Side-chain edits in a minibinder for a Devosia ParB/Sulfiredoxin domain-containing protein

The starting design is a 65-residue minibinder that lies against its target with an N-terminal loop, its first helix, and the loop leading into its third helix. The target is a ParB/Sulfiredoxin domain-containing protein from Devosia, possibly a single domain of it. All structures and outcomes described here come from computational prediction, and binding has not been measured.

Target sequence: MIELPPAIEEYWYAFDWNVEALWALDLPSEAFPIDKLLWHLDVPLWELDGHRYALTPRQVLRSPYRYDKEYRRVRAASLVFPIEITRLKGRWLILDGVHRMTRAHEDGHEEIFVRKVPRKLIR

Starting binder sequence: NNFFPFGDGSEAVIKQDEKAGELLASIEESYKQGDTAAKNYYLDELEKQPATSKLAIEELRKKYP

The two are predicted to dock like this:
Amino acid sequence: MIELPPAIEEYWYAFDWNVEALWALDLPSEAFPIDKLLWHLDVPLWELDGHRYALTPRQVLRSPYRYDKEYRRVRAASLVFPIEITRLKGRWLILDGVHRMTRAHEDGHEEIFVRKVPRKLIR
Amino acid sequence: NNFFPFGDGSEAVIKQDEKAGELLASIEESYKQGDTAAKNYYLDELEKQPATSKLAIEELRKKYP
């Protein structure tokens, strides 16, 4: 029943489709200021030692040796693919592509390519 | 009906990143070697990958003229 820690419960939304469904949407990509997405660095979005929602992207960037598995995922993320974002509760929420955003931030990019997904498609 | 909203670790995305990484390495190596035909072949193959950003591909073509 309770699968989300309190830190991300506020941003939770029902979302019943997968990444292939996102790719099938014919949405344009656009350059987008990464600073609107950096709040995700402090959300415990990633798994640690079998526990979901236990590791933040900032923790990984600050201790890449300790969190080597996740850091390798960040470095392997390719920026030729846009990330999917949507507007929720006054913020831009990443639906897919947190590793890509994290890499772009570490590499010093001021903008990232995104696709904006209309809220009505997410329910 | 709760769903994990931050699709992190999908096998499809991992495969996407792996293939793109191979192509990007081939592009850079071909460019360093002055092999324009090979470089353009790998750029074309990268552009064919699902869900690539047209804008990102345009930037890559400028980086590897």
């Amino acid at each position: 029943m309770i699968e989300l820690p309190p830190a991300i419960e506020e941003y939770w939304y029902a979302f019943d489709w997968n990444v292939e469904a996102l790719w099938a949407l014919d949405l344009p990509s656009e350059a987008f200021p990464i600073d609107k997405l950096l709040w995700h660095l402090d959300v415990p979005l990633w798994e640690l030692d079998g526990h979901r929602y236990a590791l933040t992207p900032r923790q990984v960037l600050r201790s890449p040796y300790r969190y080597d598995k996740e850091y390798r995922r960040v470095r392997a993320a390719s920026l030729v693919f846009p990330i999917e974002i949507t507007r929720l509760k006054g913020r831009w929420l990443i639906l897919d592509g947190v590793h890509r955003m994290t890499r772009a931030h570490e590499d010093g990019h001021e903008e990232i390519f995104v696709r904006k997904v209309p809220r009505k498609l997410i329910r | 009906n709760n769903f994990f909203p931050f699709g992190d670790g999908s096998e499809a995305v991992i495969k996407q990143d792996e293939k793109a990484g191979e192509l990007l390495a081939s592009i850079e190596e071909s460019y360093k070697q002055g092999d324009t035909a090979a470089k353009n072949y790998y750029l074309d193959e990268l552009e064919k990958q699902p869900a690539t950003s047209k804008l990102a591909i345009e930037e890559l073509r400028k980086k590897y003229p």

In the binder's N-terminal loop, F3, F4 and F6 meet largely hydrophobic surface, and G7 forms a backbone hydrogen bond with target L95. Helix 1 runs past target W23, F81 and R100, while the later loop and helix 3 cover target V80, P82 and F113. Edits always refer to the binder, and each variant is built on and compared with the current lead, initially the starting design.

The first variant is N2T + D17T + L24Y. Loop residue N2 rests on target W12. In helix 1, D17 forms a salt bridge with target R100 and a hydrogen bond to the target S78 backbone, and L24 touches target V80. The combination is predicted to be strongly deleterious, and no reliable pose emerges. Losing the aspartate's charge is a plausible cause, though the edits cannot be separated.

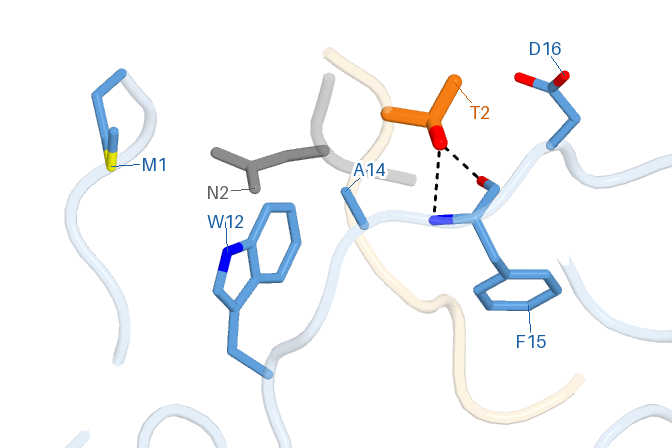
N2T near target W12, F15 and D16, with the old side chain gray, the new one orange and target residues blue. Here and below, any dashes link polar atoms that lie close in one sampled model; the discussion ignores those that don't recur across predictions.

N2T + F4E + A20Y alters the same asparagine, a loop phenylalanine lying against target Y53, and a helix 1 alanine facing target F81. It ranks far worse and cannot be placed with confidence. A carboxylate is a poor substitute for an aromatic ring, and tyrosine may be too large for the alanine's space.

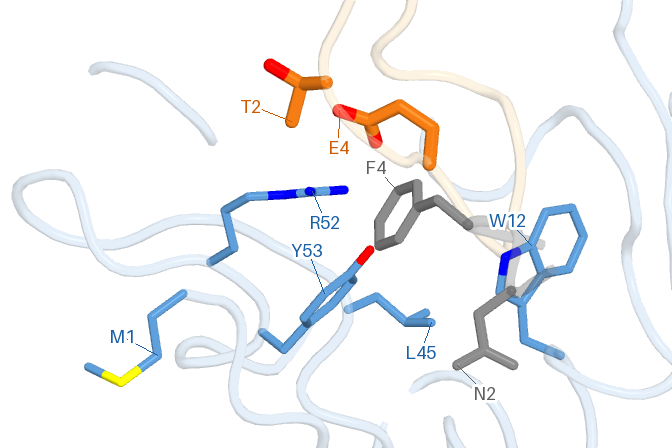
F4E and N2T beside target W12, L45 and Y53.

S53L replaces a serine in the loop before helix 3, which hydrogen bonds to target S29, pairs backbones with target V80 and touches target P82 and F113. This variant is expected to be a much weaker binder. Without a trustworthy pose, the contacts cannot explain why leucine fares poorly in this background.

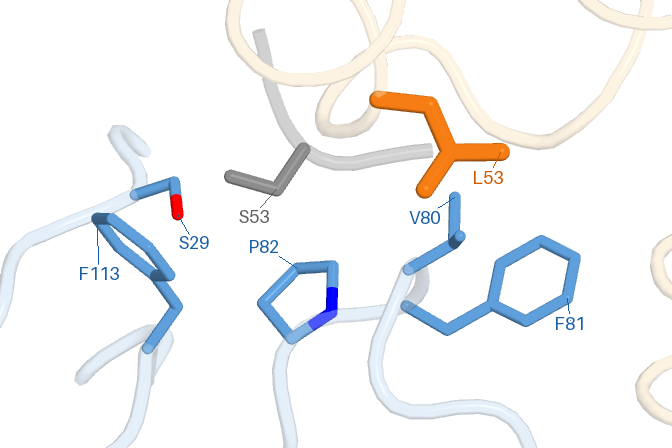
S53L among target S29, V80, P82 and F113.

N2S + Q16R + L55V spans the interface. N2 touches target W12, Q16 in helix 1 lies against target W23 and F81 and hydrogen bonds to target R100, and L55 in helix 3 meets target E30 and F113. The variant is predicted to boost binding and becomes the current lead. R16 keeps both aromatic contacts despite the like charge of target R100, V55 retains target F113, and S2 only grazes the surface. Binder D17 now pairs with target R73 instead of R100. Arginine's long, flat-ended side chain may suit the aromatic rings, but no edit can be credited individually.

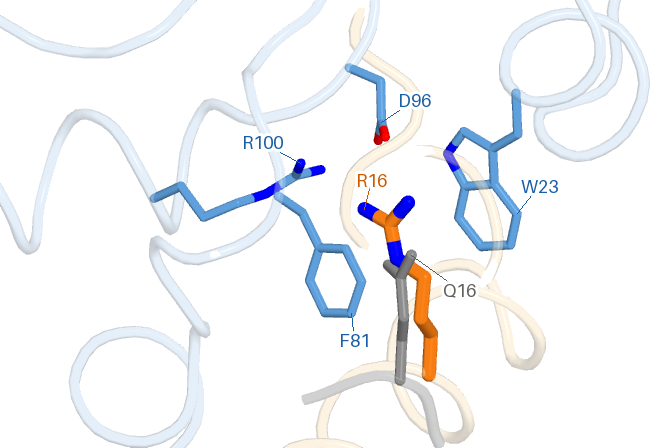
Q16R with target W23, F81, D96 and R100.

In F3M + D17A + V55S, the replaced residues touch target I2 and W12 (F3), target R73, A77 and S78 (D17), and target F113 (V55). The result ranks worse. S55 still reaches target F113, but M3 and A17 make only faint contact, suggesting that the missing ring or the missing salt bridge is costly.

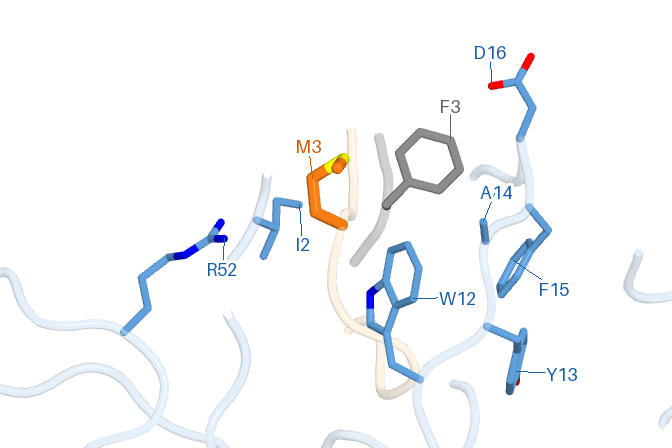
F3M near target I2, W12 and F15.

S2N restores the original residue where serine skims target F15, D16 and W17. The edit is predicted to be neutral, although N2 gains a backbone hydrogen bond with target F15. The lead's advantage therefore probably comes from Q16R, L55V or both.

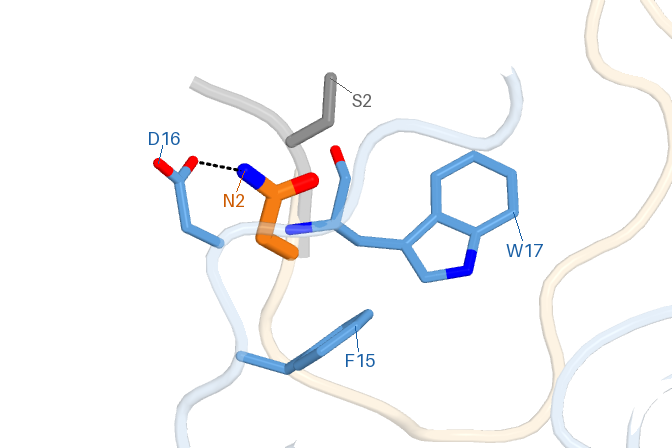
S2N alongside target F15, D16 and W17.

S2T adds a methyl group to that same loosely engaged serine. It ranks about level with the lead. T2 settles against target W12 and Y13, so this end of the chain seems able to change partners at little cost.

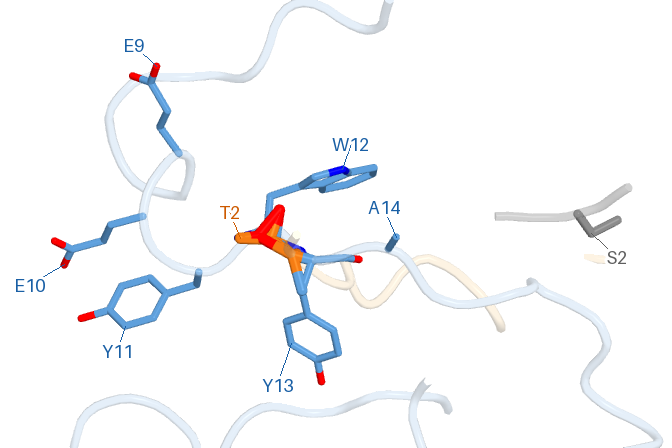
S2T near target W12 and Y13, with the old binder overlaid on the new pose.

Q49H + A51R + L60M changes two loop residues, Q49 against target F81 and A51 against target W23, together with L60 in helix 3, which brushes target V80. It is expected to reduce affinity sharply and yields no dependable pose. Arginine at position 51 might crowd the tryptophan or be repelled by nearby target R115.

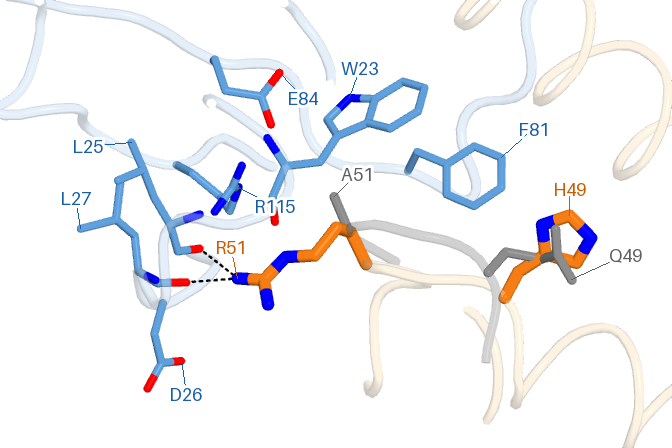
A51R and Q49H near target W23, F81 and R115.

F6M + D8L + L60Q combines another edit at peripheral L60 with two in the N-terminal loop. F6 sits among target I8, L45, L93 and I94, while D8 hydrogen bonds to target W46, V98 and H99 but lies near acidic target D96. The predicted effect is neutral. M6 keeps both leucine contacts, L8 hardly engages, and Q60 has no stable partner. Methionine apparently can stand in for the ring, and relief from charge repulsion may offset the lost hydrogen bonds.

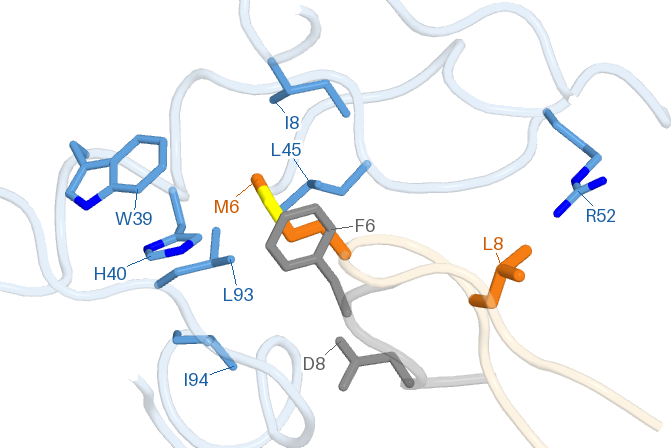
F6M and D8L with target I8, L45, L93 and I94.

S53E + A56S edits the serine that pairs backbones with target V80 and touches target P82, plus a helix 3 alanine also against target V80. The ranking is essentially unchanged. E53 preserves the backbone bond and reaches target S29 and F113, while S56 stays on target V80. Position 53 evidently has room for a longer side chain in this variant.

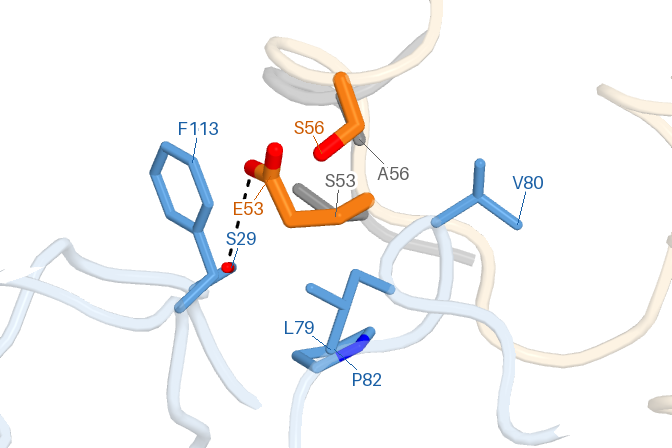
S53E and A56S beside target S29, V80, P82 and F113.

R16I + D17Y replaces the helix 1 pair that contacts target W23 and F81 (R16) and target R73, A77 and S78 (D17). It is predicted to diminish binding greatly, leaving the pose uncertain. Tyrosine cannot form the salt bridge, and the shorter, branched isoleucine may fit the aromatic rings poorly.

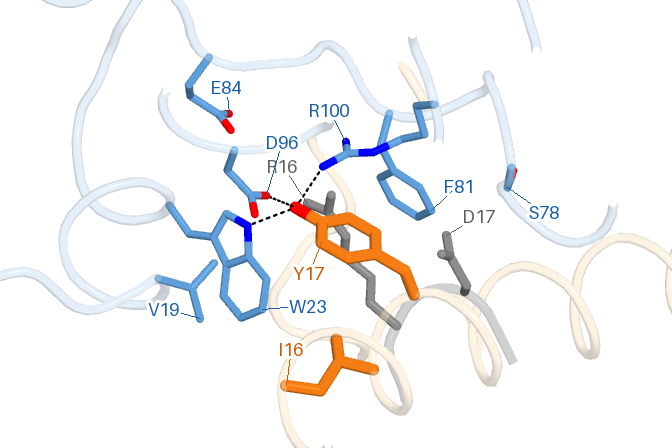
D17Y and R16I among target W23, S78, F81 and R100.

A51V + A56V enlarges two alanines, one against target W23 and the other against target V80. The pair is expected to enhance affinity and is carried forward as the current lead. Both keep their partners, with V51 also reaching target R115 and V56 target F113. Modest added hydrophobic bulk probably fills spare space at one or both sites.

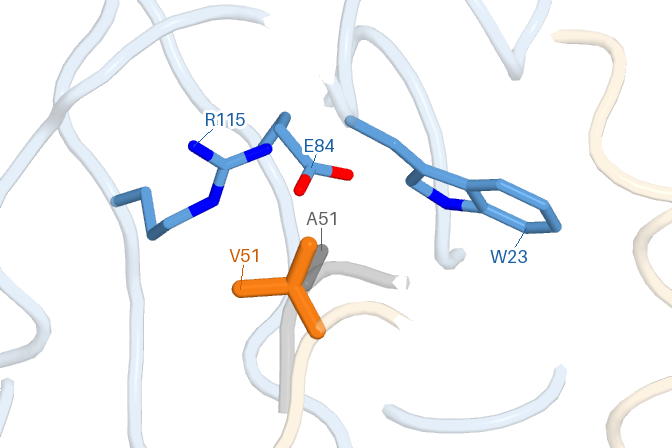
A51V next to target W23, E84 and R115.

V13N + R16M + V56L alters V13 in helix 1, which touches target V19, R16 on target W23 and F81, and V56 on target V80 and F113. It ranks far worse, with no credible placement. A polar group on a hydrophobic contact, loss of the arginine and overfilling at position 56 are all possible causes.

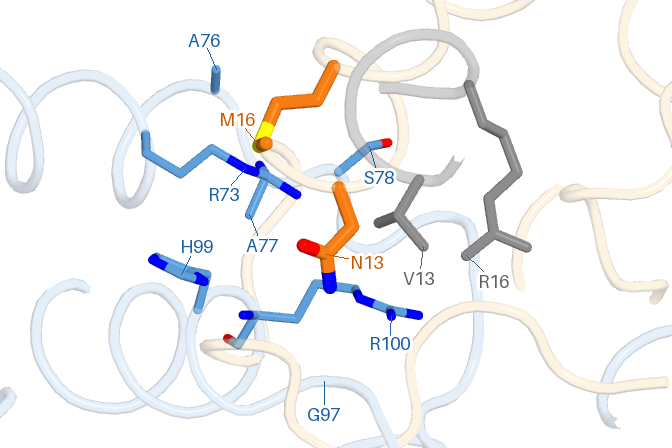
R16M and V13N, overlaid on the earlier pose, with target R73, S78 and R100.

S2P + V51A + T52A changes a serine that now lacks any lasting contact and trims the loop residues on target W23 and R115 (V51) and target F81 (T52). It is predicted to be neutral. Both alanines keep their aromatic partners, and P2 grazes target W12. This hints that A56V mattered more than A51V, though the accompanying edits leave that uncertain.

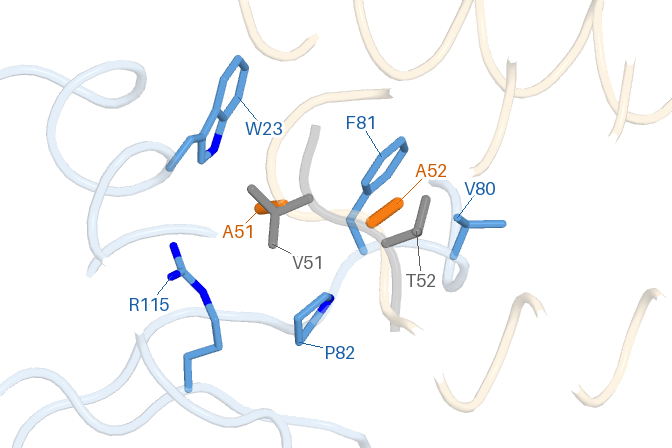
V51A and T52A near target W23, F81 and R115.

N1Q + A20L lengthens the unengaged first residue and the helix 1 alanine facing target F81. The variant is expected to be a far weaker binder. Q1 gains a hydrogen bond to target W12 and L20 still meets target F81, but R16 loses that ring and D17 loses target A77 and S78. The leucine may be pushing helix 1 out of its seat, a cost that new contacts elsewhere do not repay.

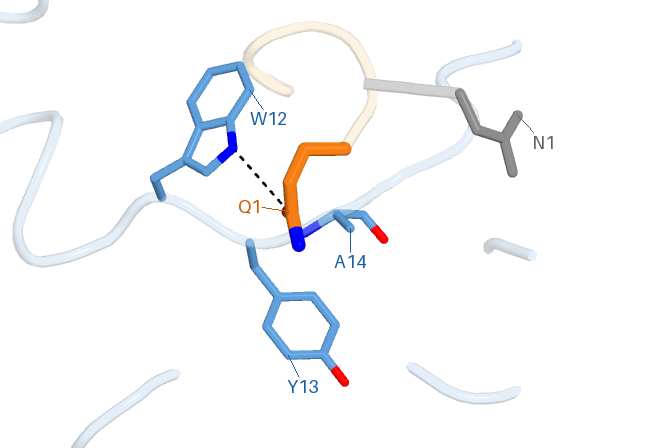
N1Q near target W12, Y13 and A14, with the old binder overlaid on the new pose.

F3E + F4N + D17H replaces F3, now against target F15 and W17, F4 against target I8, W12 and Y53, and D17 with its salt bridge to target R73. It is predicted to be highly deleterious. E3 and N4 largely leave the surface, while H17 keeps the bond to target S78 but lacks the salt bridge. Polar side chains probably cannot replace the hydrophobic burial that the two rings supply.

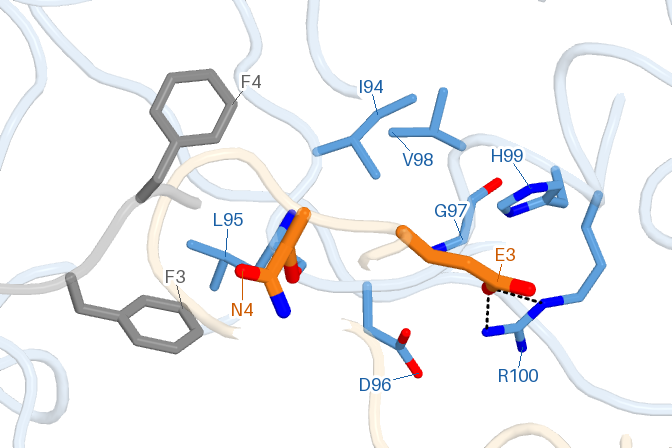
F3E and F4N with target L95, D96 and V98, the old binder overlaid on the new pose.

S2D + A12I changes the free serine and a helix 1 alanine touching target W23. It ranks about the same as the lead. D2 remains unengaged, while I12 spreads across target V19, E20 and W23. There seems to be room here, but the added contact brings no evident gain.

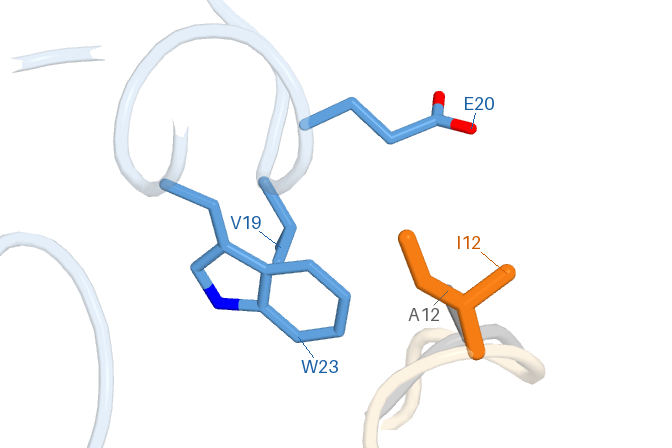
A12I against target V19, E20 and W23.

S53L is now made on the current lead, where the serine's only steady contact is its backbone bond to target V80. The edit is predicted to be beneficial, and this variant becomes the lead. L53 keeps that bond and nestles against target V80, F81, P82 and F113, although binder L46, T52 and V56 each give up a contact. The same edit ranked far worse in the starting design, so its value depends on context. Perhaps the intervening edits, including those at positions 51, 55 and 56, let the loop accommodate leucine; the serine also no longer has a bond to target S29 to lose.

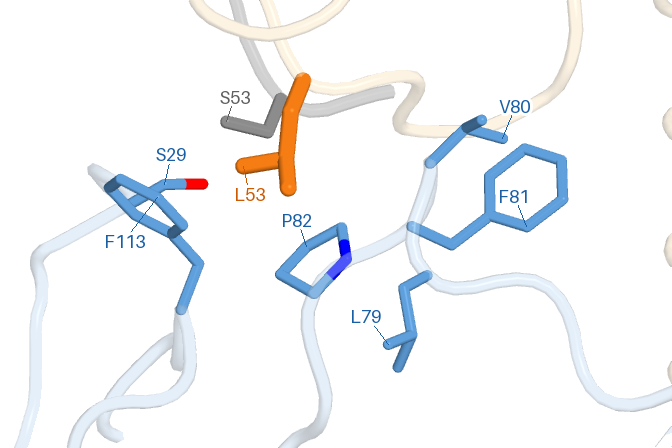
S53L with target V80, F81, P82 and F113.

P50Y + V51Y puts aromatic rings in place of loop residues that touch target W23 and, for V51, target P82 and R115 as well. It is predicted to diminish binding severely, and no convincing pose is found. The tyrosines may be too bulky, and removing proline may loosen the loop.

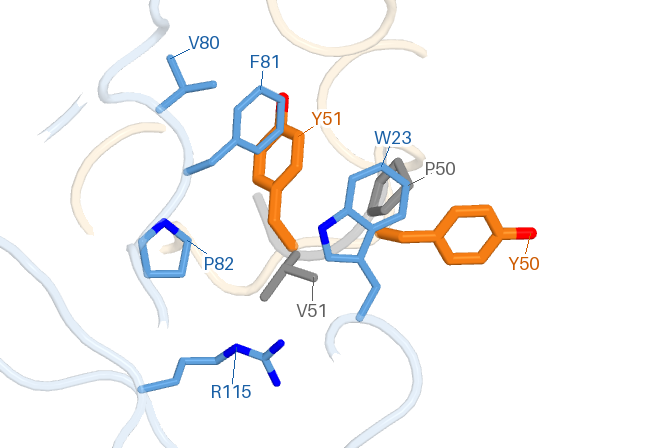
V51Y and P50Y, overlaid on the earlier pose, near target W23, P82 and R115.

The best design overall carries N2S + Q16R + A51V + S53L + L55V + A56V. It ranks far better than the starting design, and its interface is predicted with confidence.

Final binder sequence: NSFFPFGDGSEAVIKRDEKAGELLASIEESYKQGDTAAKNYYLDELEKQPVTLKVVIEELRKKYP

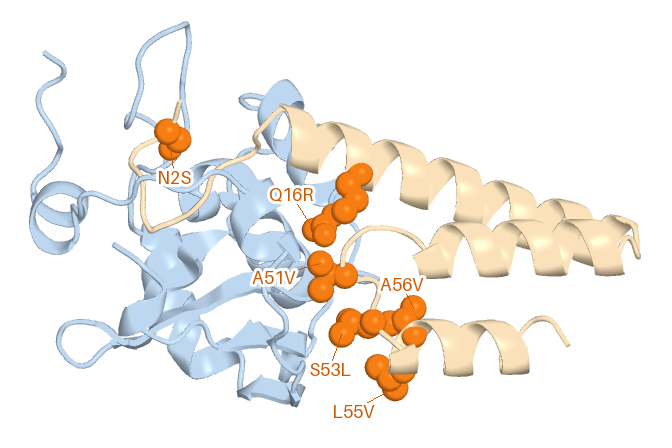
The whole final complex, with the target pale blue, the binder pale orange and side chains that differ from the start as orange spheres.

For this target, the predictions favor a binder with three regions of contact. The N-terminal loop should offer aromatic residues at positions 3 and 4 to the surface around target W12 and Y53, and a hydrophobic one, phenylalanine or methionine, at position 6 for target L45 and L93, with G7 pairing backbones with target L95. Helix 1 does best with arginine at 16 across target W23 and F81, aspartate at 17 for target R73 and S78, and a small residue at 20. The later loop and helix 3 favor alanine or valine at 51, valine at 55 and 56, and, in that setting, leucine at 53, covering the target's V80, P82 and F113 while preserving the backbone bond to V80. Positions 2 and 12 appear tolerant.

The predictions argue against polar replacements at 3 and 4, loss of the aspartate at 17, isoleucine or methionine at 16, and bulky side chains at 20, 50 and 51. These cautions rest on combined edits and so are provisional for any single position. Added contact alone does not ensure a better ranking, and an edit's predicted value can reverse once the rest of the binder changes.